User: I have a nanobody designed against a Streptomyces Smr/MutS family protein. How does it sit on its target?

Target: MHPIFRNNRDIELALRETLFRAASTGVDVVEIIPGKGTGRLKKRVLTFLAQRHIKKLYLRVETDATNAGRILVHLR

Starting nanobody: QVQLQESGGGLVQAGGSLRLSCAASGNLSDINIMGWYRQAPGKERELVAGILIEGETFYADSVKGRFTISRDNAKNTVYLQMNSLKPEDTAVYYCAVRGYSPDNKDDFYFYWGQGTQVTVSS

Predicted starting complex, target first:
């Protein structure tokens, strides 16, 4: 899944809704691609995922050195 | 094991209201999501509303502003208040909870109720 982000509030709301829906429907993995900018959005996404109430939605987060613009959130 | 029992379904006129209840019992310590789902004839089951153990909620776009999910932790019960009902809301409504798999703590597992029919007539 590849959400389009316009500002900080939109990003967090979209991620929360995406993860909540995915977790609630039994999806295996959510793929987040923050893009290739300065890395600020990737850091923002990782910080968002580290929140205690968000961590309950998933099992683990994977970042791939061979595809550094990709974050995989494993729900199963 | 977790067991779920839905109640509160029935026949109602368009514009009316119903309140669904889902009583949960069994080993509830690992539950992290509770939710309401519905399935109309010929359609796939869809998420209607969900609630985290900490109280955050989510709603399908088709029901936002009309439906409210809530929970009573003391009774281990989740509610779906359905207002301004439309014929399109006609479906079997299921309660479900997600927790860790009983056999594998590295996986999540869903426990489902039997469903309750909601029929909205024009």
């Amino acid at each position: 899944m590849h959400p389009i982000f316009r500002n900080n509030r939109d990003i967090e709301l979209a991620l929360r809704e995406t993860l909540f829906r995915a977790a609630s429907t039994g999806v295996d993995v959510v793929e987040i691609i923050p893009g290739k900018g300065t890395g600020r959005l990737k850091k923002r996404v990782l910080t968002f995922l580290a929140q205690r109430h968000i961590k309950k939605l998933y099992l683990r987060v994977e970042t791939d050195a061979t595809n550094a613009g990709r974050i995989l959130v494993h729900l199963r | 094991q977790v067991q779920l029992q839905e109640s509160g379904g029935g026949l109602v006129q368009a514009g009316g209201s119903l309140r669904l209840s889902c009583a949960a019992s069994g080993n509830l310590s690992d539950i992290n999501i509770m939710g309401w789902y519905r399935q109309a004839p010929g359609k796939e089951r869809e998420l209607v509303a969900g609630i985290l153990i900490e109280g955050e909620t989510f709603y399908a776009d088709s029901v936002k502003g009309r439906f409210t999910i809530s929970r009573d932790n003391a009774k281990n019960t989740v509610y779906l208040q359905m207002n301004s009902l439309k014929p399109e809301d006609t479906a079997v409504y299921y309660c479900a909870v997600r927790g860790y798999s009983p056999d594998n703590k590295d996986d999540f597992y869903f426990y489902w109720g039997q469903g309750t029919q909601v029929t909205v007539s024009s």

Reply: All structures and binding effects described here are computed, not measured. Numbering runs sequentially along each chain, without an antibody scheme.

The nanobody covers two helical stretches and nearby loops. Its framework residues Y37 and L47 meet target S24, while I33 in CDR1 rests on target A23. In CDR2, L52 and F58 share target F20, and E54 forms a salt bridge with target K56. In CDR3, R98 hydrogen-bonds to the target backbone, F108 lies against target L57, Y58, L59 and L75, and F110 covers target S24 and G26.

User: What does I53D+F110N do to the nanobody?

Reply: This mutant is favored by the calculation and becomes the best design so far. N110 keeps the contact with target G26 and adds hydrogen bonds to the backbone of target A23 and S24. I53 only grazes target K56, and D53 has no steady partner. An amide plausibly suits that exposed backbone, but neither mutation can take sole credit.

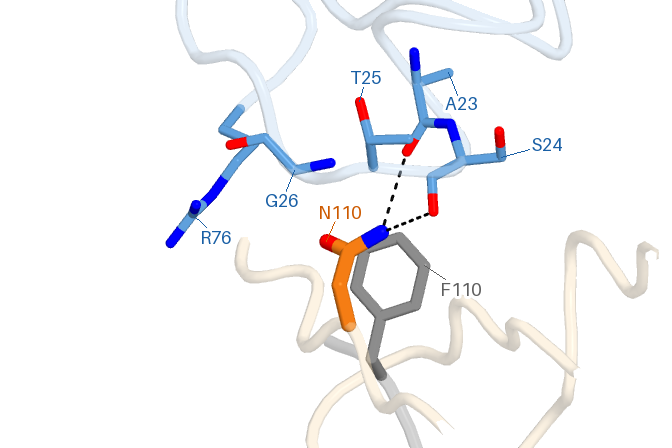
F110N beside target A23, S24 and G26, with the old side chain gray, the new one orange and target residues blue. These views use one predicted model apiece and draw its polar contacts as dashes; the description keeps to bonds found in a majority of the models.

User: What about adding G50K+E56L?

Reply: The calculation strongly disfavors the pair, so it is dropped. Beforehand, G50 just reaches target F20, while E56 forms a salt bridge with target R16 and rests on target H53. The mutant cannot be placed reliably. Crowding by lysine or loss of the charge pair could be responsible.

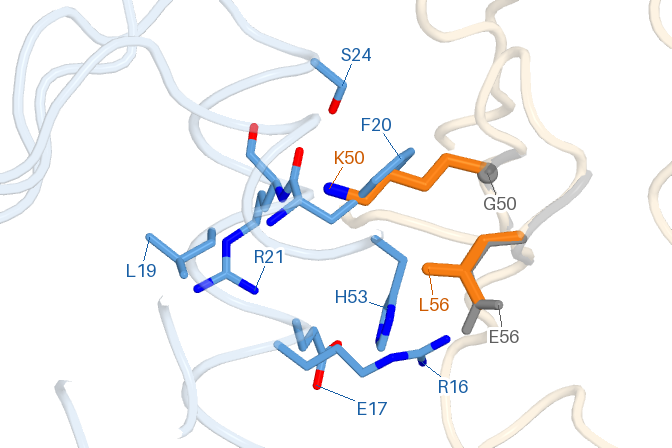
G50K+E56L laid onto the earlier design's pose, near target R16, F20 and H53.

User: And N110L?

Reply: It is strongly disfavored, and N110 stays. No dependable binding arrangement emerges. Leucine is close to asparagine in size, but its side chain cannot hydrogen-bond to the backbone of target A23 and S24, which suggests that those bonds matter.

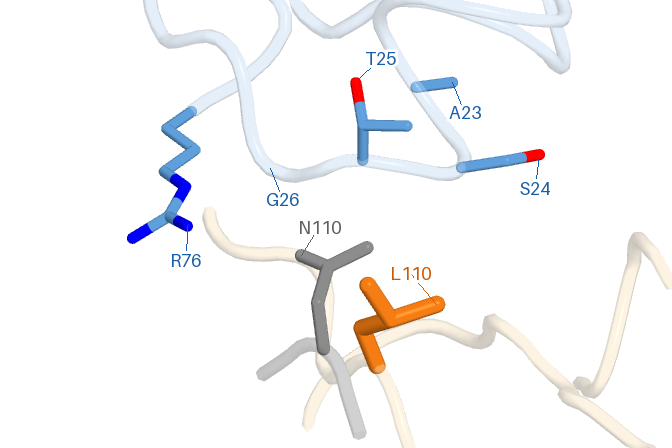
N110L with target A23, S24, T25 and G26.

User: How does D106W fare?

Reply: The calculation heavily disfavors it, so D106 remains. The aspartate, in CDR3, only brushes target L59, and the mutant's placement is uncertain. So slight a contact does not explain the result, though a bulky ring might disturb the loop.

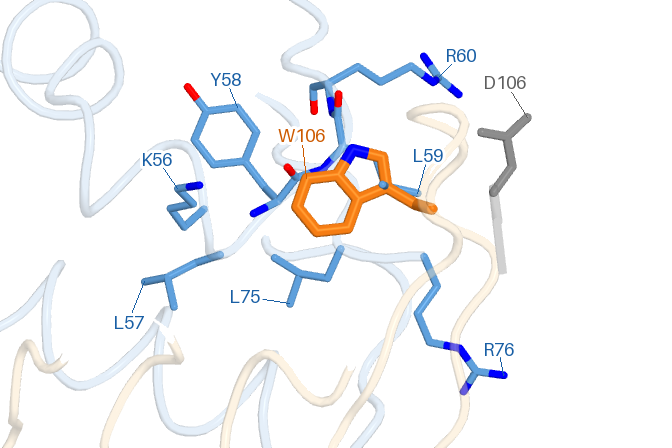
D106W laid onto the earlier design's pose, near target Y58, L59 and R60.

User: What happens with Y100R?

Reply: It is favored and joins the best design so far. In CDR3, Y100 has no lasting target contact, and R100 merely skims target L59. Elsewhere, binder L47 gains packing on target R21. These small changes offer no clear reason for the gain.

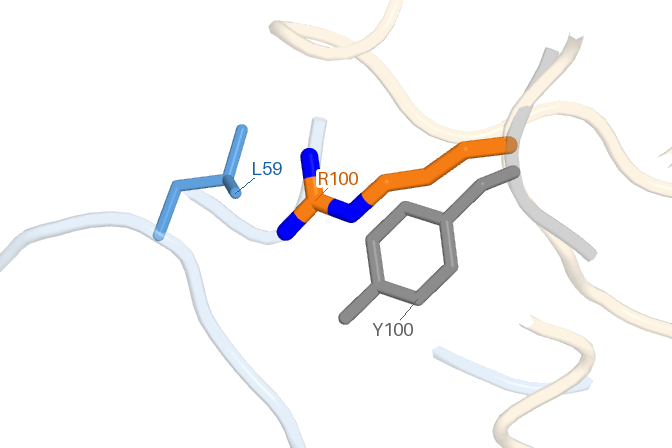
Y100R beside target L59.

User: What about L52F?

Reply: The calculation favors it, and it is carried forward. L52 touches target F20 and L57, whereas F52 also reaches target R16, H53 and I54. The larger ring appears to fill the space between the helices better. Binder N32, I33 and E54 gain packing too, although binder R98 loses its bond to the backbone of target K56.

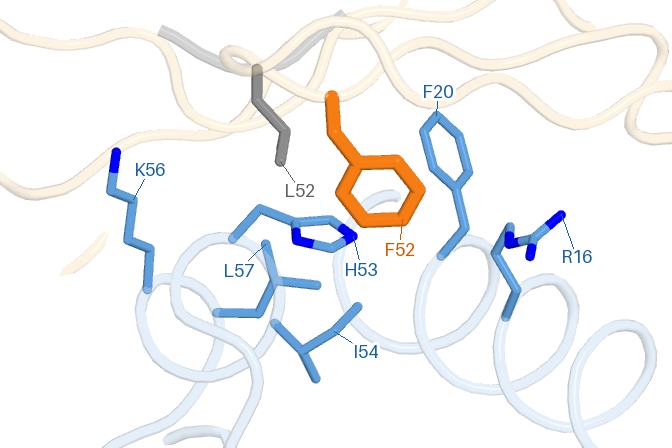
L52F among target R16, F20, H53, I54 and L57.

User: And F52A at that position?

Reply: Alanine is strongly disfavored, so F52 stays. The ring's broad contact shrinks to a faint touch on target F20, probably leaving a hollow between the helices. A new salt bridge from binder D107 to target R76 evidently does not compensate.

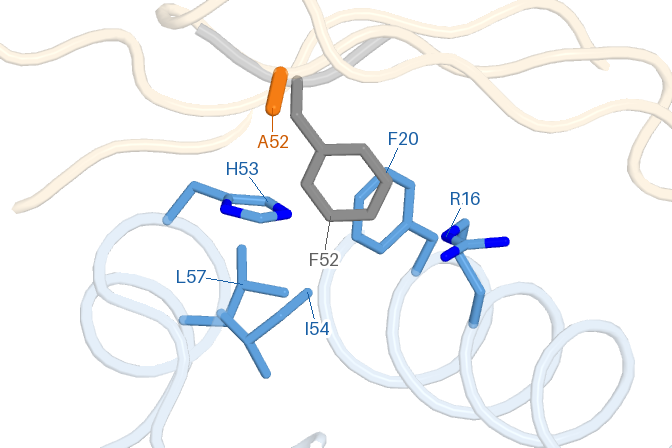
F52A among target R16, F20, H53 and L57.

User: How about F52S+R98T?

Reply: This mutant is heavily disfavored by the calculation and is set aside. S52 retains only target H53. T98 still rests on target A23, but lacks arginine's hydrogen bonds to the backbone of target A23, L57 and L75. Both positions lose contacts, so their shares of the penalty cannot be separated.

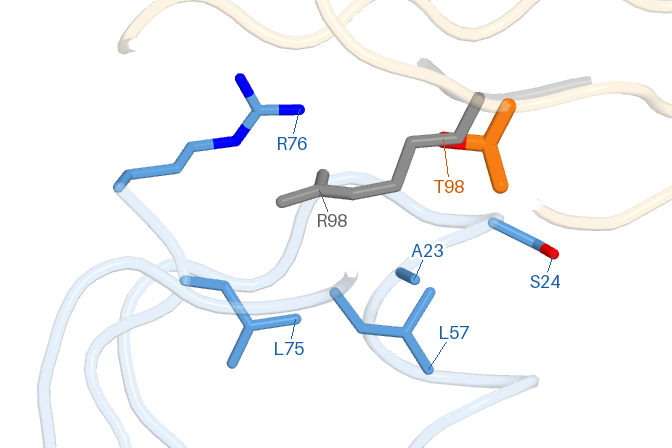
R98T with target A23, L57, L75 and R76.

User: What does F108L do?

Reply: The calculation strongly disfavors it, leaving F108 in place. Leucine keeps target Y58 and L59 but no longer reaches target L57 and L75. Being hydrophobic seems insufficient here, as the patch apparently needs the breadth of the ring.

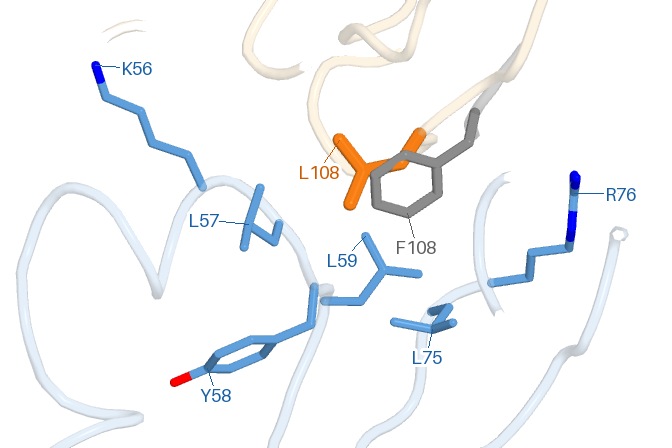
F108L against target L57, Y58, L59 and L75.

User: And N110S?

Reply: Serine is disfavored, so N110 is retained. In the best design so far, the asparagine hydrogen-bonds to target R76 and the backbone of target A23 and S24. Serine keeps only the bond to A23. It is probably too short to span these partners, though that remaining bond may explain why it costs less than leucine.

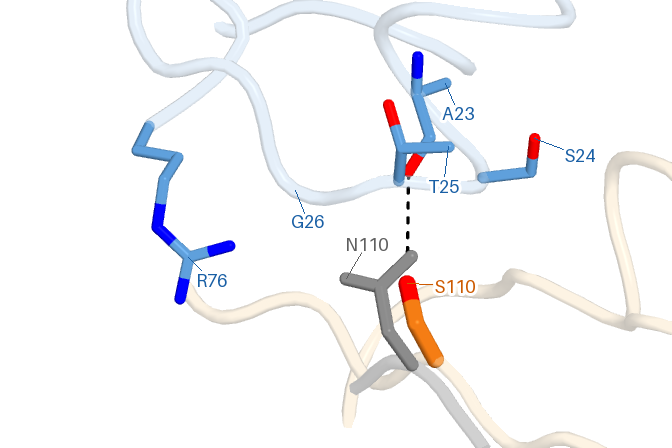
N110S near target A23, S24 and R76.

User: How does F108V compare?

Reply: It is sharply disfavored, and F108 again stays. The prediction gives no trustworthy pose from which to read contacts. Short, branched valine presumably cannot cover the surface that phenylalanine spans across target L57, Y58, L59 and L75.

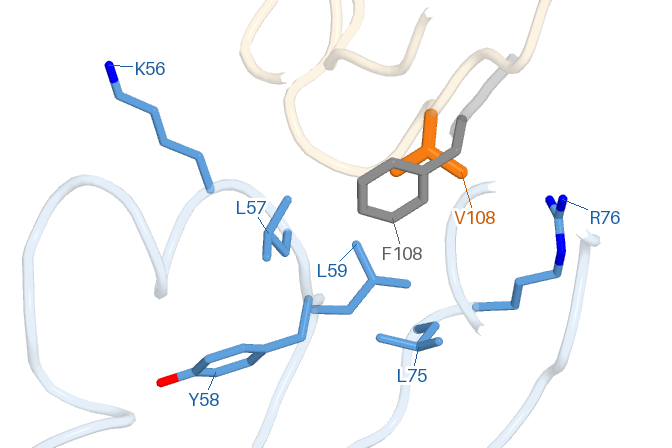
F108V with target L57, Y58, L59 and L75.

User: What about T57W+R98M?

Reply: The calculation is essentially indifferent, and neither mutation is kept. Binder position 57 bonds to target R16 through its backbone, which tryptophan preserves. M98 gives up arginine's hydrogen bonds but packs against target A23 and L57, and it removes a positive charge near target R76. Those effects may cancel, although the paired mutation leaves that uncertain.

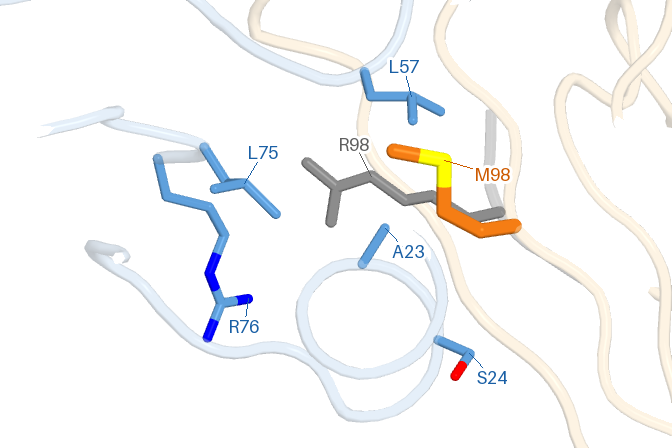
R98M near target A23, L57, L75 and R76.

User: What happens with D53S?

Reply: It comes out about level, so D53 stays. In the best design so far, D53 lies against target K56 and forms a salt bridge with it. Serine substitutes a hydrogen bond to the same lysine, apparently an adequate exchange.

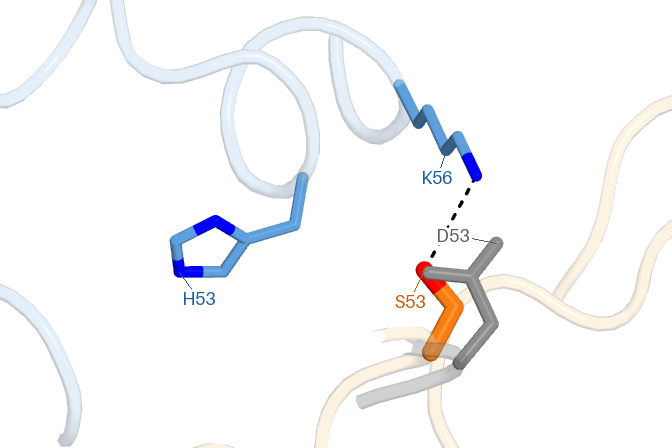
D53S beside target H53 and K56.

User: And D53L?

Reply: It is neither favored nor disfavored, and is not adopted. Leucine scarcely meets target K56, and binder E54 and E56 lose their salt bridges to target R52 and R16, respectively. Position 53 looks tolerant, which hints that F110N matters more than I53D in the first mutant.

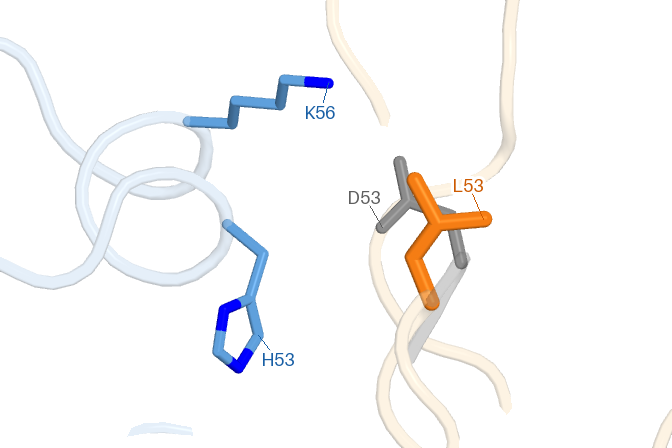
D53L beside target H53 and K56.

User: How does D106E fare?

Reply: The calculation sees little difference, so D106 remains. Both side chains rest against target L59 at this stage. Glutamate keeps the charge and adds little bulk, which may be why it is tolerated where tryptophan is not.

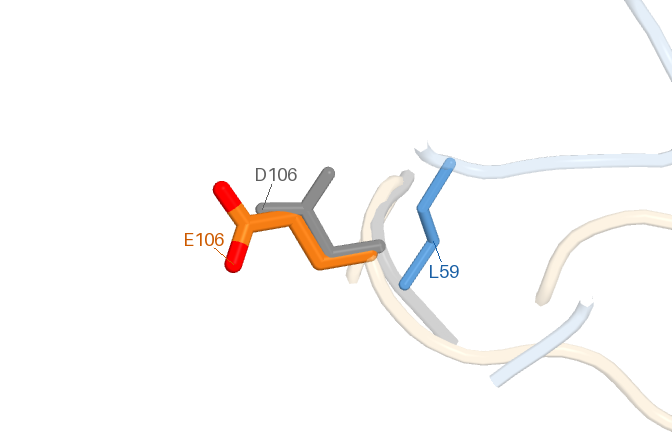
D106E next to target L59.

User: What does F58L do?

Reply: This mutation is favored by the calculation and enters the best design so far. F58 now lies on target L13 and E17, while L58 settles against target R16 and F20, the residues that binder F52 also touches. Leucine may fit this central patch better, even though binder L47 loses target R21 and binder T57 loses its backbone bond to target R16.

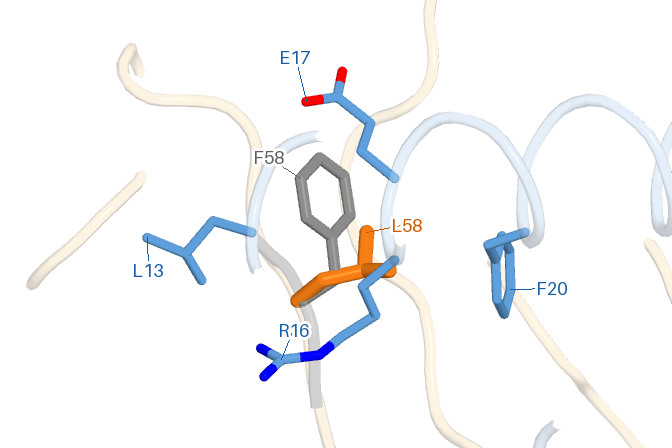
F58L with target L13, R16, E17 and F20.

User: What about E54Y?

Reply: The outcome is roughly unchanged, and E54 stays. Tyrosine keeps the contact with target H53 but gives up salt bridges to target R52 and K56. Either those bridges contribute little, or gains elsewhere, such as a bond from binder R100 to the backbone of target K55, offset their loss.

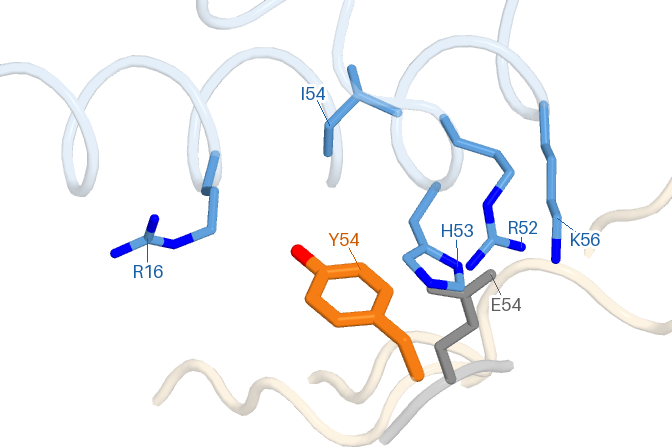
E54Y near target R52, H53 and K56.

User: And G35A?

Reply: The calculation has no real preference, so G35 is kept. The added methyl in CDR1 turns a glancing contact with target F20 into packing. Meanwhile, binder N32 and D53 stop packing against target K56, and binder E54 against target H53, possibly cancelling the benefit.

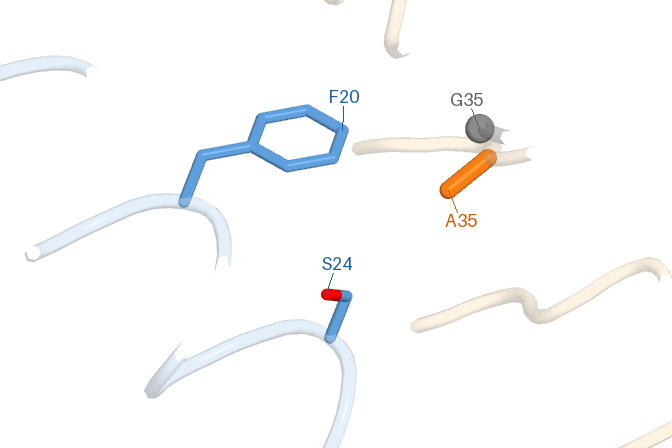
G35A beside target F20 and S24.

User: Which design is best overall?

Reply: It carries L52F+I53D+F58L+Y100R+F110N. The calculation strongly favors it over the starting nanobody and predicts its interface with confidence.

Final nanobody: QVQLQESGGGLVQAGGSLRLSCAASGNLSDINIMGWYRQAPGKERELVAGIFDEGETLYADSVKGRFTISRDNAKNTVYLQMNSLKPEDTAVYYCAVRGRSPDNKDDFYNYWGQGTQVTVSS

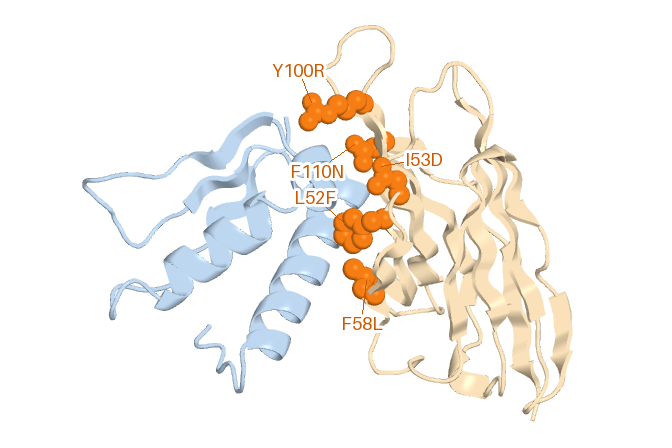
The whole final complex, with the target pale blue, the binder pale orange and side chains that differ from the start as orange spheres.

User: So what does this target want from a binder?

Reply: The predictions favor two aromatic anchors: F52 between the helices, against target R16, F20, H53 and I54, and F108 across target L57, Y58, L59 and L75. At binder position 110 they prefer asparagine, whose amide reaches the backbone of target A23 and S24. Leucine is preferred to phenylalanine at binder position 58, beside target F20. Arginine is preferred to tyrosine at 100 for less clear reasons, though it bonds to the backbone of target Y58 in the final design.

Binder R98 also grips the target backbone, but methionine is tolerated there alongside T57W. The salt bridges from binder positions 53 and 54 appear replaceable, and G35A and D106E make little difference.

For predicted binding, the changes to avoid are shrinking either aromatic anchor, replacing N110 with leucine or serine, putting tryptophan at 106, and combining G50K with E56L.